Minibinder design against ATP synthase subunit delta

The target was ATP synthase subunit delta from Bacteroidota.

Target sequence: MDFTIISQRYAKALFELALEMKILDRVNQDMLLVQSVTVENPEFKRLLASPIIPPGKKSQIIKGIFEKHLERLSFRFLQLVVKKEREAYLQNIAESFISMYKKFNNILPVKLTTAQPIDDEIRREMLILLKDATHKKIELEEKVEENLIGGFVLNLDDSQYDASLRKKISRLQKAFESNLYVKGF

Starting binder sequence: MRRRRLSRRERLRERIRRFFRLARRFFEILILDILEEADGEDAEEAIEEEAEDIFEFMYDIFF

In silico complex, binder last:
Amino acid sequence: MDFTIISQRYAKALFELALEMKILDRVNQDMLLVQSVTVENPEFKRLLASPIIPPGKKSQIIKGIFEKHLERLSFRFLQLVVKKEREAYLQNIAESFISMYKKFNNILPVKLTTAQPIDDEIRREMLILLKDATHKKIELEEKVEENLIGGFVLNLDDSQYDASLRKKISRLQKAFESNLYVKGF
Amino acid sequence: MRRRRLSRRERLRERIRRFFRLARRFFEILILDILEEADGEDAEEAIEEEAEDIFEFMYDIFF
Repeated sequence: MDFTIISQRYAKALFELALEMKILDRVNQDMLLVQSVTVENPEFKRLLASPIIPPGKKSQIIKGIFEKHLERLSFRFLQLVVKKEREAYLQNIAESFISMYKKFNNILPVKLTTAQPIDDEIRREMLILLKDATHKKIELEEKVEENLIGGFVLNLDDSQYDASLRKKISRLQKAFESNLYVKGF
Repeated sequence: MRRRRLSRRERLRERIRRFFRLARRFFEILILDILEEADGEDAEEAIEEEAEDIFEFMYDIFF
């Protein structure tokens, strides 16, 4: 069974329930916390994946970490995931939920990688062009890689965006490269 | 006229309908994992177990 499909089903079930209960934003905050804990603590991920640790023990550990920090729906959902023996997918479930949340709210994650930090004027101009081309709220993540060949790179999140959006982003990347080059570099 | 008592009964009935509607939808999304993994005979038993687990989860959320 594909981990992505199972994780998407659990995330979708939680998403639709959170939307119906009108607590979608709070549950997204909870899934961000679940994601950060699983990413920052590899030992916790290994514990969840262990076939030796009984489900009751895993549930107790999840209670100790999360109960006081999560909305009741989110917490009970984590316990259901353990009961159904899908706790190894917990990070993927949280990431799928967050992706659904961003898509629902018309948020497009974009990663800009450059050889040097960009100034505020270039950033502002880039955000305007990205918003105009995509008609989405741009969530821009900036990274500097000094060894970068070619000036800069724009990456979309590898989510389910259509091909015409990717083409628009690619054209914007080429236009920015040309503009920077003409300005005397 | 006892309009207030009838209104409370009507709200209870709607809450119960909402509970079962949401539980059914939640189950429908998750049952696909069972149908893709299980044999015919094992599928029926797994479906019943999944329904019980989801009912308990939803009950804890709504009550």

All structures and binding effects described here were computed, not measured.

Candidate 1. The binder's glutamate 50 and phenylalanine 57 were both swapped to lysine, which was predicted to reduce binding greatly relative to the starting design. In the binder's second helix, Glu50 had formed a salt bridge with target Lys84, and Phe57 had nestled among target Leu17, Leu73, Arg76, Phe77 and Leu80. The candidate could not be placed reliably. Repulsion from Lys84 and a charge in a largely hydrophobic patch were both plausible causes. The starting design remained the incumbent.

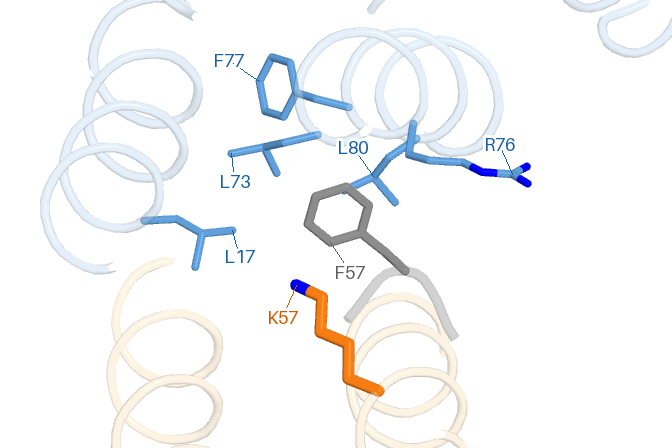
Phenylalanine 57 to lysine, overlaid on the incumbent's pose, with the old side chain gray, the new one orange and target Leu17, Leu73, Arg76, Phe77 and Leu80 blue. Throughout, dashed lines are the polar contacts of just the one model drawn; a bond that most other predictions lack is treated as absent in the text.

Candidate 2. With leucine 30 to asparagine and glutamate 56 to aspartate in place, the binder was predicted to underperform the incumbent. Leu30, in its first helix, had rested against target Arg9, Tyr10 and Ala13, while Glu56, in its second, had paired with target Lys83. No dependable complex emerged. Polar asparagine may have suited that surface poorly, or the shorter aspartate may have fallen short of the lysine.

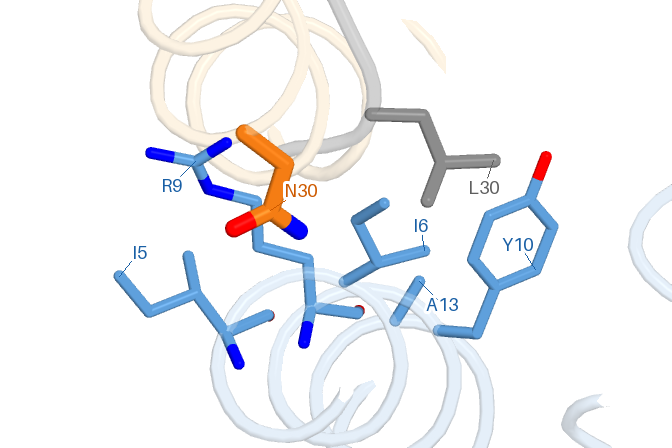
Leucine 30 to asparagine, overlaid on the incumbent's pose, with target Ile5, Ile6, Arg9, Tyr10 and Ala13.

Candidate 3. Once aspartate 33 was swapped to isoleucine, the modelled interaction stayed about as strong as the incumbent's. This first-helix position gave up a salt bridge with target Arg9 and instead packed against target Met1, Ile6, Arg9 and Tyr10. The added nonpolar contact apparently offset the lost charge pair, and the swap was not kept.

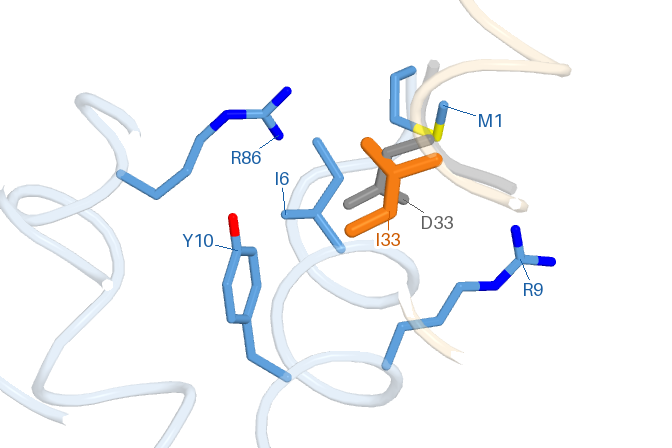
Aspartate 33 to isoleucine, with target Met1, Ile6, Arg9, Tyr10 and Arg86.

Candidate 4. After the swaps of arginine 25 to tryptophan and leucine 32 to methionine, the predicted interaction suffered. In the binder's first helix, Arg25 had formed a salt bridge with target Glu16 while lying near the like charge of target Lys12, and Leu32 had touched target Arg9. The candidate's placement was uncertain. Losing the bridge may have outweighed any relief from repulsion, although methionine could also have contributed.

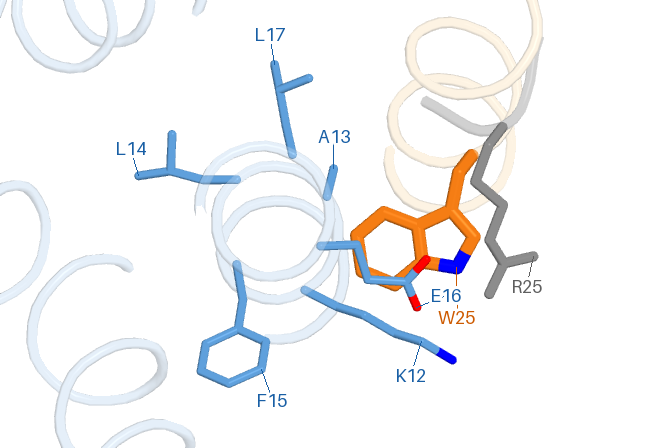
Arginine 25 to tryptophan, overlaid on the incumbent's pose, with target Lys12 through Leu17.

Candidate 5. The computed effect of swapping leucine 22 to tyrosine and isoleucine 61 to valine was to reduce binding. Binder Leu22, in the first helix, had lain against target Leu17 and Glu20. Binder Ile61, near the end of the second, had met target Met21, Arg72, Leu73 and Arg76. Tyrosine might have crowded its site or valine underfilled the other, but there was no trustworthy structure to check either idea.

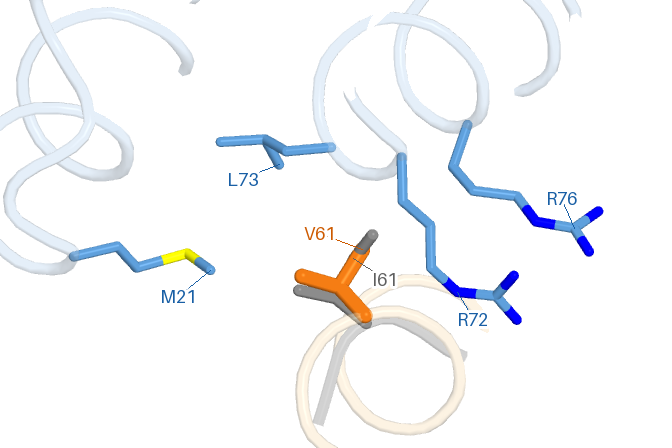
Isoleucine 61 to valine, with target Met21, Arg72, Leu73 and Arg76.

Candidate 6. With phenylalanine 20 to tyrosine in place, the binder was predicted to outbind the incumbent. Neither side chain at this first-helix position kept up contact with the target, so the contacts did not explain the gain. The added hydroxyl may have suited a position away from the interface. This candidate became the incumbent, carrying Tyr20 forward.

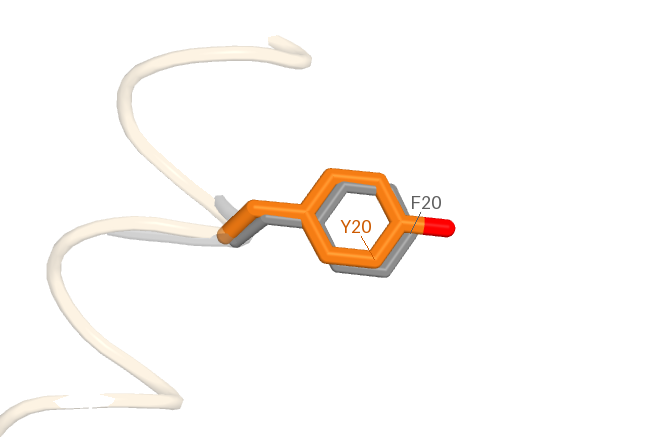
Phenylalanine 20 to tyrosine, with no target residue near enough to draw.

Candidate 7. Once aspartate 33 was swapped to isoleucine and aspartate 42 to glycine, predicted binding was preserved at about the incumbent's level. Binder Asp33 had touched target Ile6 and paired with target Arg9, whereas isoleucine lay against Ile6, Arg9 and Tyr10. Position 42, in a binder loop, had no lasting target contact in either form. The exchange of charge pairing for packing again looked even, and neither swap was kept.

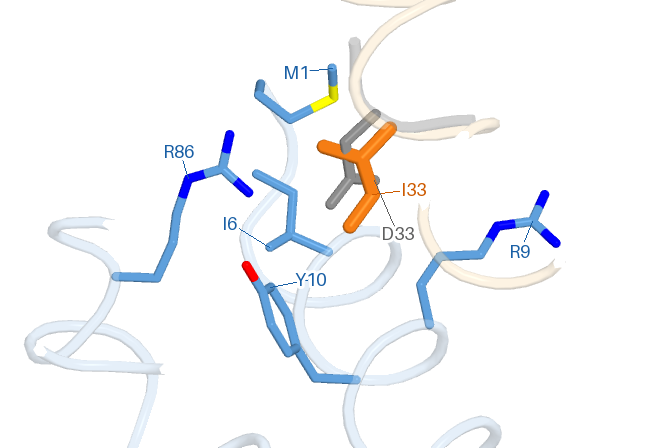
Aspartate 33 to isoleucine, beside target Met1, Ile6, Arg9, Tyr10 and Arg86.

Candidate 8. After isoleucine 54 was swapped to valine and methionine 58 to leucine, the modelled interaction suffered badly. In the binder's second helix, Met58 had reached target Leu17, while Ile54 had made no consistent target contact. Although both swaps were chemically conservative, no convincing bound arrangement was found. Branched leucine may have fitted less well than flexible methionine, or the smaller valine may have loosened the binder's own packing.

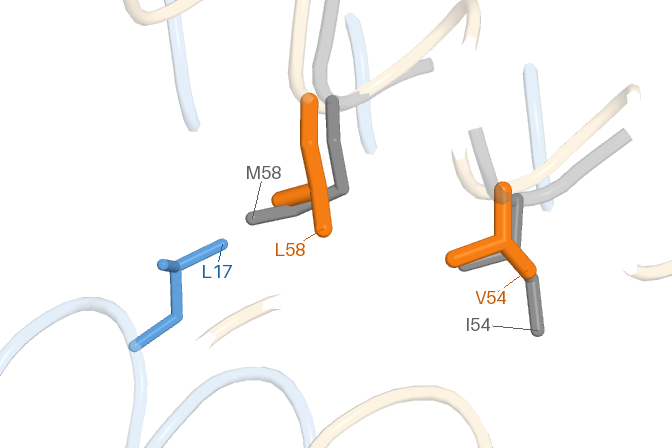
Methionine 58 to leucine and isoleucine 54 to valine, with target Leu17.

Candidate 9. Swapping phenylalanine 26 to tryptophan and leucine 30 to alanine was predicted to reduce binding sharply. Binder Phe26 had sat among target Ala13, Leu17, Phe77 and Leu80, and Leu30, a turn along the same helix, had covered target Arg9, Tyr10 and Ala13. The candidate's position on the target was unresolved. The larger ring may have overfilled its site, alanine may have left a gap, or both.

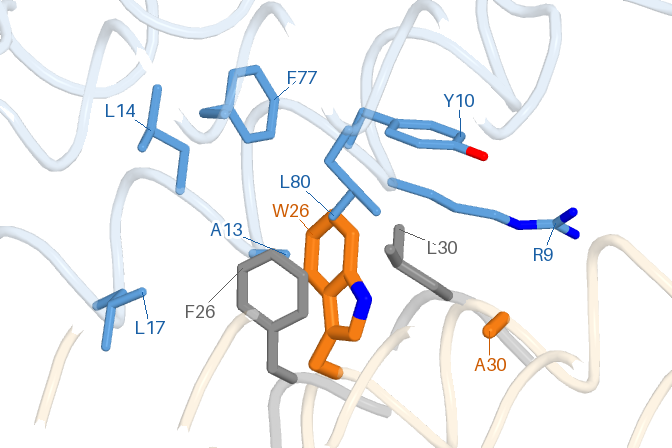
Phenylalanine 26 to tryptophan and leucine 30 to alanine, with target Arg9, Tyr10, Ala13, Leu14, Leu17, Phe77 and Leu80.

Candidate 10. With isoleucine 29 to glutamine in place, the binder was expected to fall far short of the incumbent. Ile29, in its first helix, had packed against target Arg9, Lys12, Ala13 and Glu16, and the candidate could not be placed with confidence. This lone swap showed that the position mattered. Long charged side chains have nonpolar stems, and these, together with Ala13, probably offered a surface better suited to isoleucine than to a polar amide.

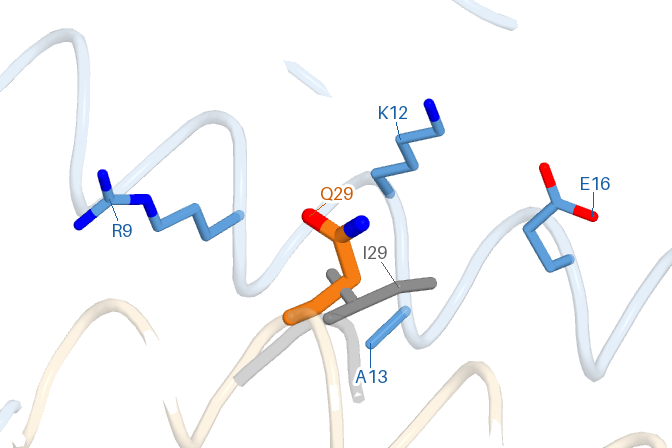
Isoleucine 29 to glutamine, with target Arg9, Lys12, Ala13 and Glu16.

Candidate 11. Once phenylalanine 55 was swapped to glycine, the computed interaction was undermined. Neither residue engaged the target consistently, so the contacts offered no explanation. Glycine favors helices poorly and has no side chain to pack, so it may have destabilized the binder's second helix, which presented Phe57 and Met58 to the target.

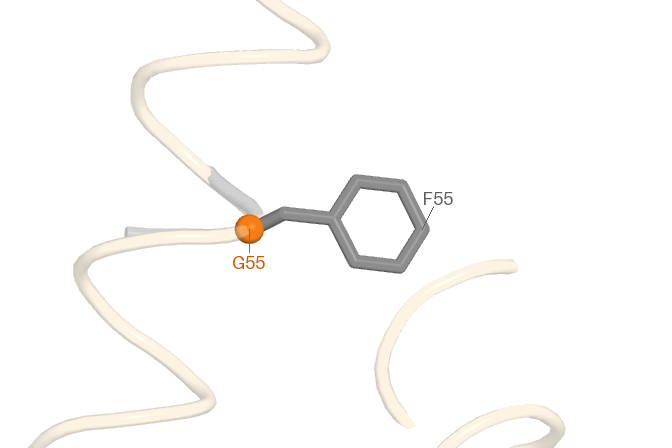
Phenylalanine 55 to glycine, with no target residue within drawing distance.

Candidate 12. After the swap of glutamate 36 to tyrosine, the predicted interaction suffered. Glu36, late in the binder's first helix, had formed a salt bridge with target Arg9, whereas tyrosine leaned on target Met1. Contact with the end of the target chain was apparently a poor substitute for the charge pair in this design.

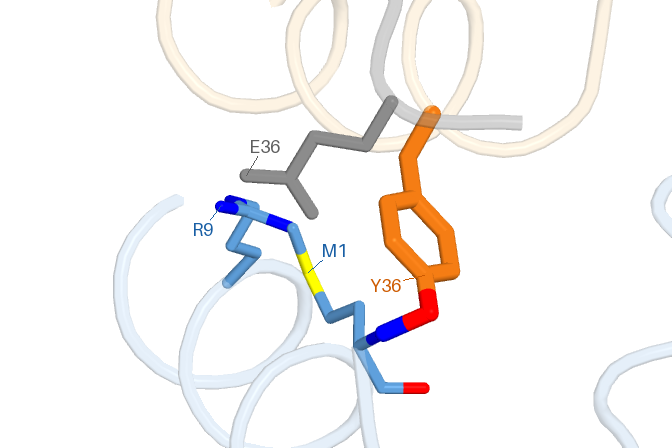
Glutamate 36 to tyrosine, with target Met1 and Arg9.

Candidate 13. The predicted effect of swapping arginine 18 to leucine and leucine 32 to glutamate was to improve binding. In the binder's first helix, Arg18 had made a salt bridge with target Glu20 and a hydrogen bond to its backbone, while Leu18 held no steady contact. Binder Glu32 lay against target Arg9, as leucine had. A negative charge near that arginine may have helped, but no salt bridge appeared there, and the contacts did not clearly explain the gain. Both swaps passed into the new incumbent.

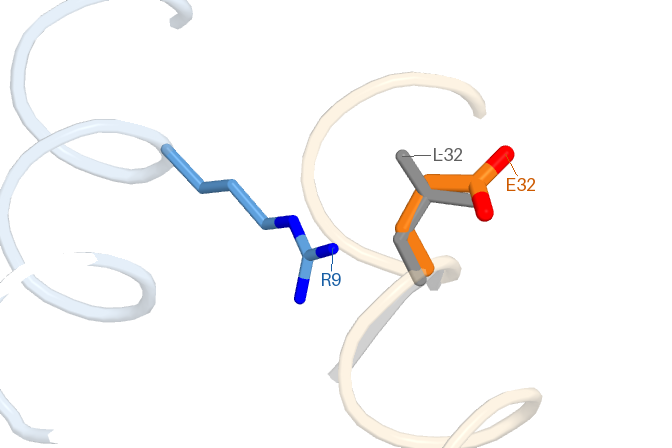
Leucine 32 to glutamate, with target Arg9.

Candidate 14. With aspartate 33 to isoleucine and glutamate 48 to arginine in place, the binder was predicted to outbind the incumbent. Binder Ile33 again replaced the salt bridge to target Arg9 with packing against target Ile6, Arg9 and Tyr10. Position 48, in the second helix, had no persistent target contact before or after. Elsewhere, binder Ile29 gained a backbone hydrogen bond to Arg9, and binder Glu36 lost its bridge to Arg9 and touched target Met1. Because isoleucine had brought no gain earlier, the benefit may have come from binder Arg48 or from the changed surroundings, including the neighboring Glu32. Both swaps were carried forward.

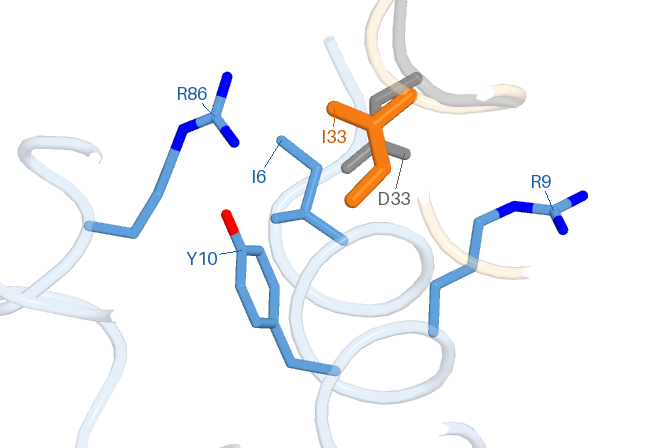
Aspartate 33 to isoleucine, with target Ile6, Arg9, Tyr10 and Arg86.

Candidate 15. Once arginine 25 and glutamate 37 were each swapped to asparagine, the modelled interaction was weakened. Binder Asn25 made a hydrogen bond to target Glu16 in place of a salt bridge. Binder Glu37 had paired with target Arg86 and rested on target Met1, but Asn37 only grazed Met1. Binder Glu36 regained its bridge to target Arg9, while binder Ile29 lost its backbone hydrogen bond there. The lost charge pairs probably cost more than was recovered, even with the like charge near target Lys12 removed.

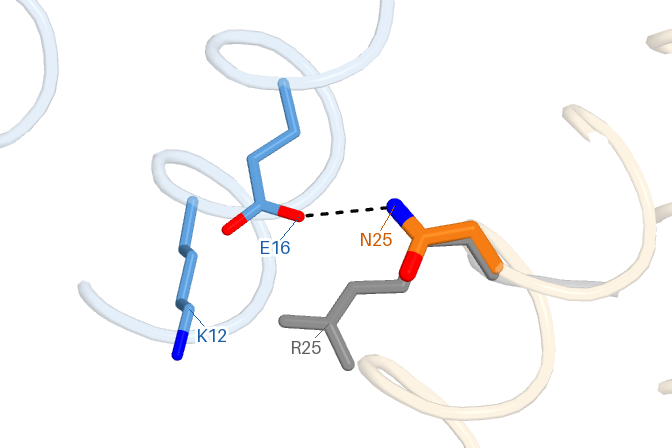
Arginine 25 to asparagine, with target Lys12 and Glu16.

Candidate 16. After phenylalanine 26 was swapped to tyrosine and glutamate 50 to glutamine, the computed interaction suffered severely. No reliable complex was obtained. Tyrosine would have brought a hydroxyl into the nonpolar site formed by target Ala13, Leu17, Phe77 and Leu80, and neutral glutamine could not have kept the salt bridge with target Lys84. Either might have caused the drop.

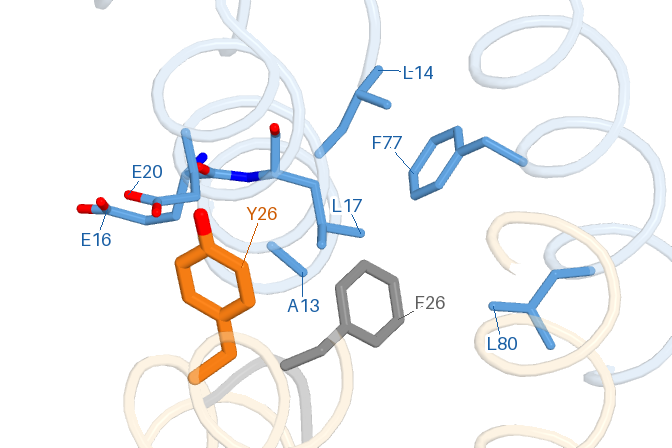
Phenylalanine 26 to tyrosine, with target residues including Ala13, Leu17, Phe77 and Leu80.

Candidate 17. Swapping phenylalanine 26 to tyrosine and glutamate 50 to asparagine was predicted to reduce binding greatly. Binder Tyr26 still met target Ala13, Leu17 and Leu80 but no longer Phe77, and binder Asn50 made a hydrogen bond rather than a salt bridge with target Lys84. Binder Phe62 also lost contact with target Met21. New contacts, from binder Leu18 to target Glu20 and from binder Glu36 to the backbone of target Met1, evidently did not compensate. A poorly accommodated hydroxyl was plausible, but tyrosine was never tried with Glu50 intact.

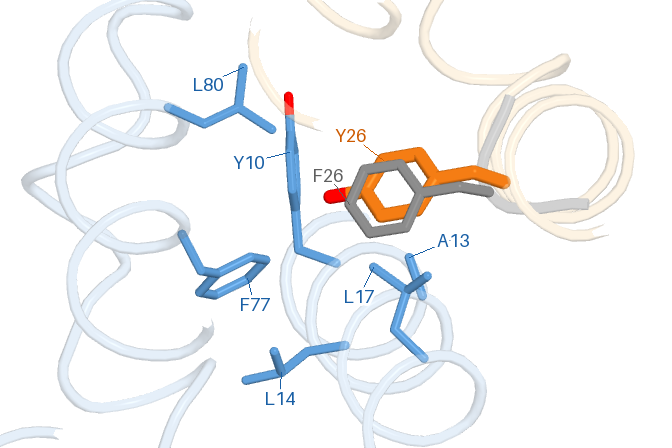
Phenylalanine 26 to tyrosine, with target Tyr10, Ala13, Leu14, Leu17, Phe77 and Leu80.

The best design was candidate 14, which had a confidently modelled interface and was predicted to bind far better than the start. It carried phenylalanine 20 to tyrosine, arginine 18 to leucine, leucine 32 to glutamate, aspartate 33 to isoleucine and glutamate 48 to arginine.

Final binder sequence: MRRRRLSRRERLRERIRLFYRLARRFFEILIEIILEEADGEDAEEAIREEAEDIFEFMYDIFF

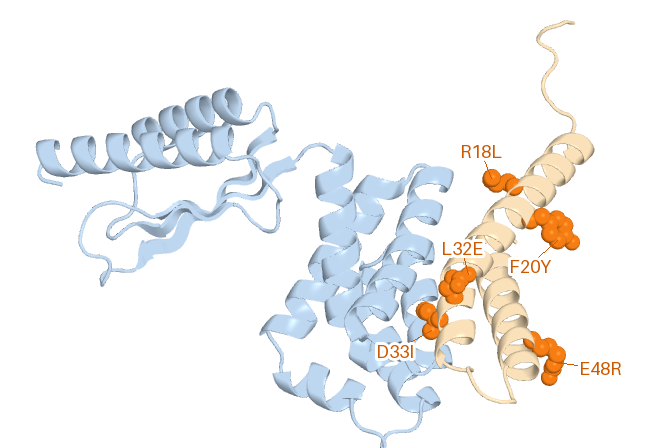
The final complex, with the target pale blue, the binder pale orange and side chains that differ from the start as orange spheres.

Against this target, the predictions favored a closely fitted hydrophobic center. Binder Phe26 and Phe57 covered the patch around target Leu17, Phe77 and Leu80, flanked by binder Leu22, Met58 and Ile61. Binder Ile29 and Leu30 extended the nonpolar face toward target Ala13 and Arg9. Of these positions only 29 was tested alone, so the case for the others rested on contacts and paired swaps. Position 33 accepted either aspartate or isoleucine.

Around that center, the predictions favored complementary charges: binder Glu37, Glu50, Asp53 and Glu56 facing the target's Lys83, Lys84 and Arg86 cluster, and binder Arg21 and Arg25 facing target Glu20 and Glu16. They also favored binder Tyr20, away from the interface, and the pairs Leu18 with Glu32 and Ile33 with Arg48. The changes to avoid, on this computed evidence, were polar or resized side chains in the hydrophobic center, loss of the charges at binder positions 25, 37 and 50, tyrosine at 36, and glycine at the helical position 55.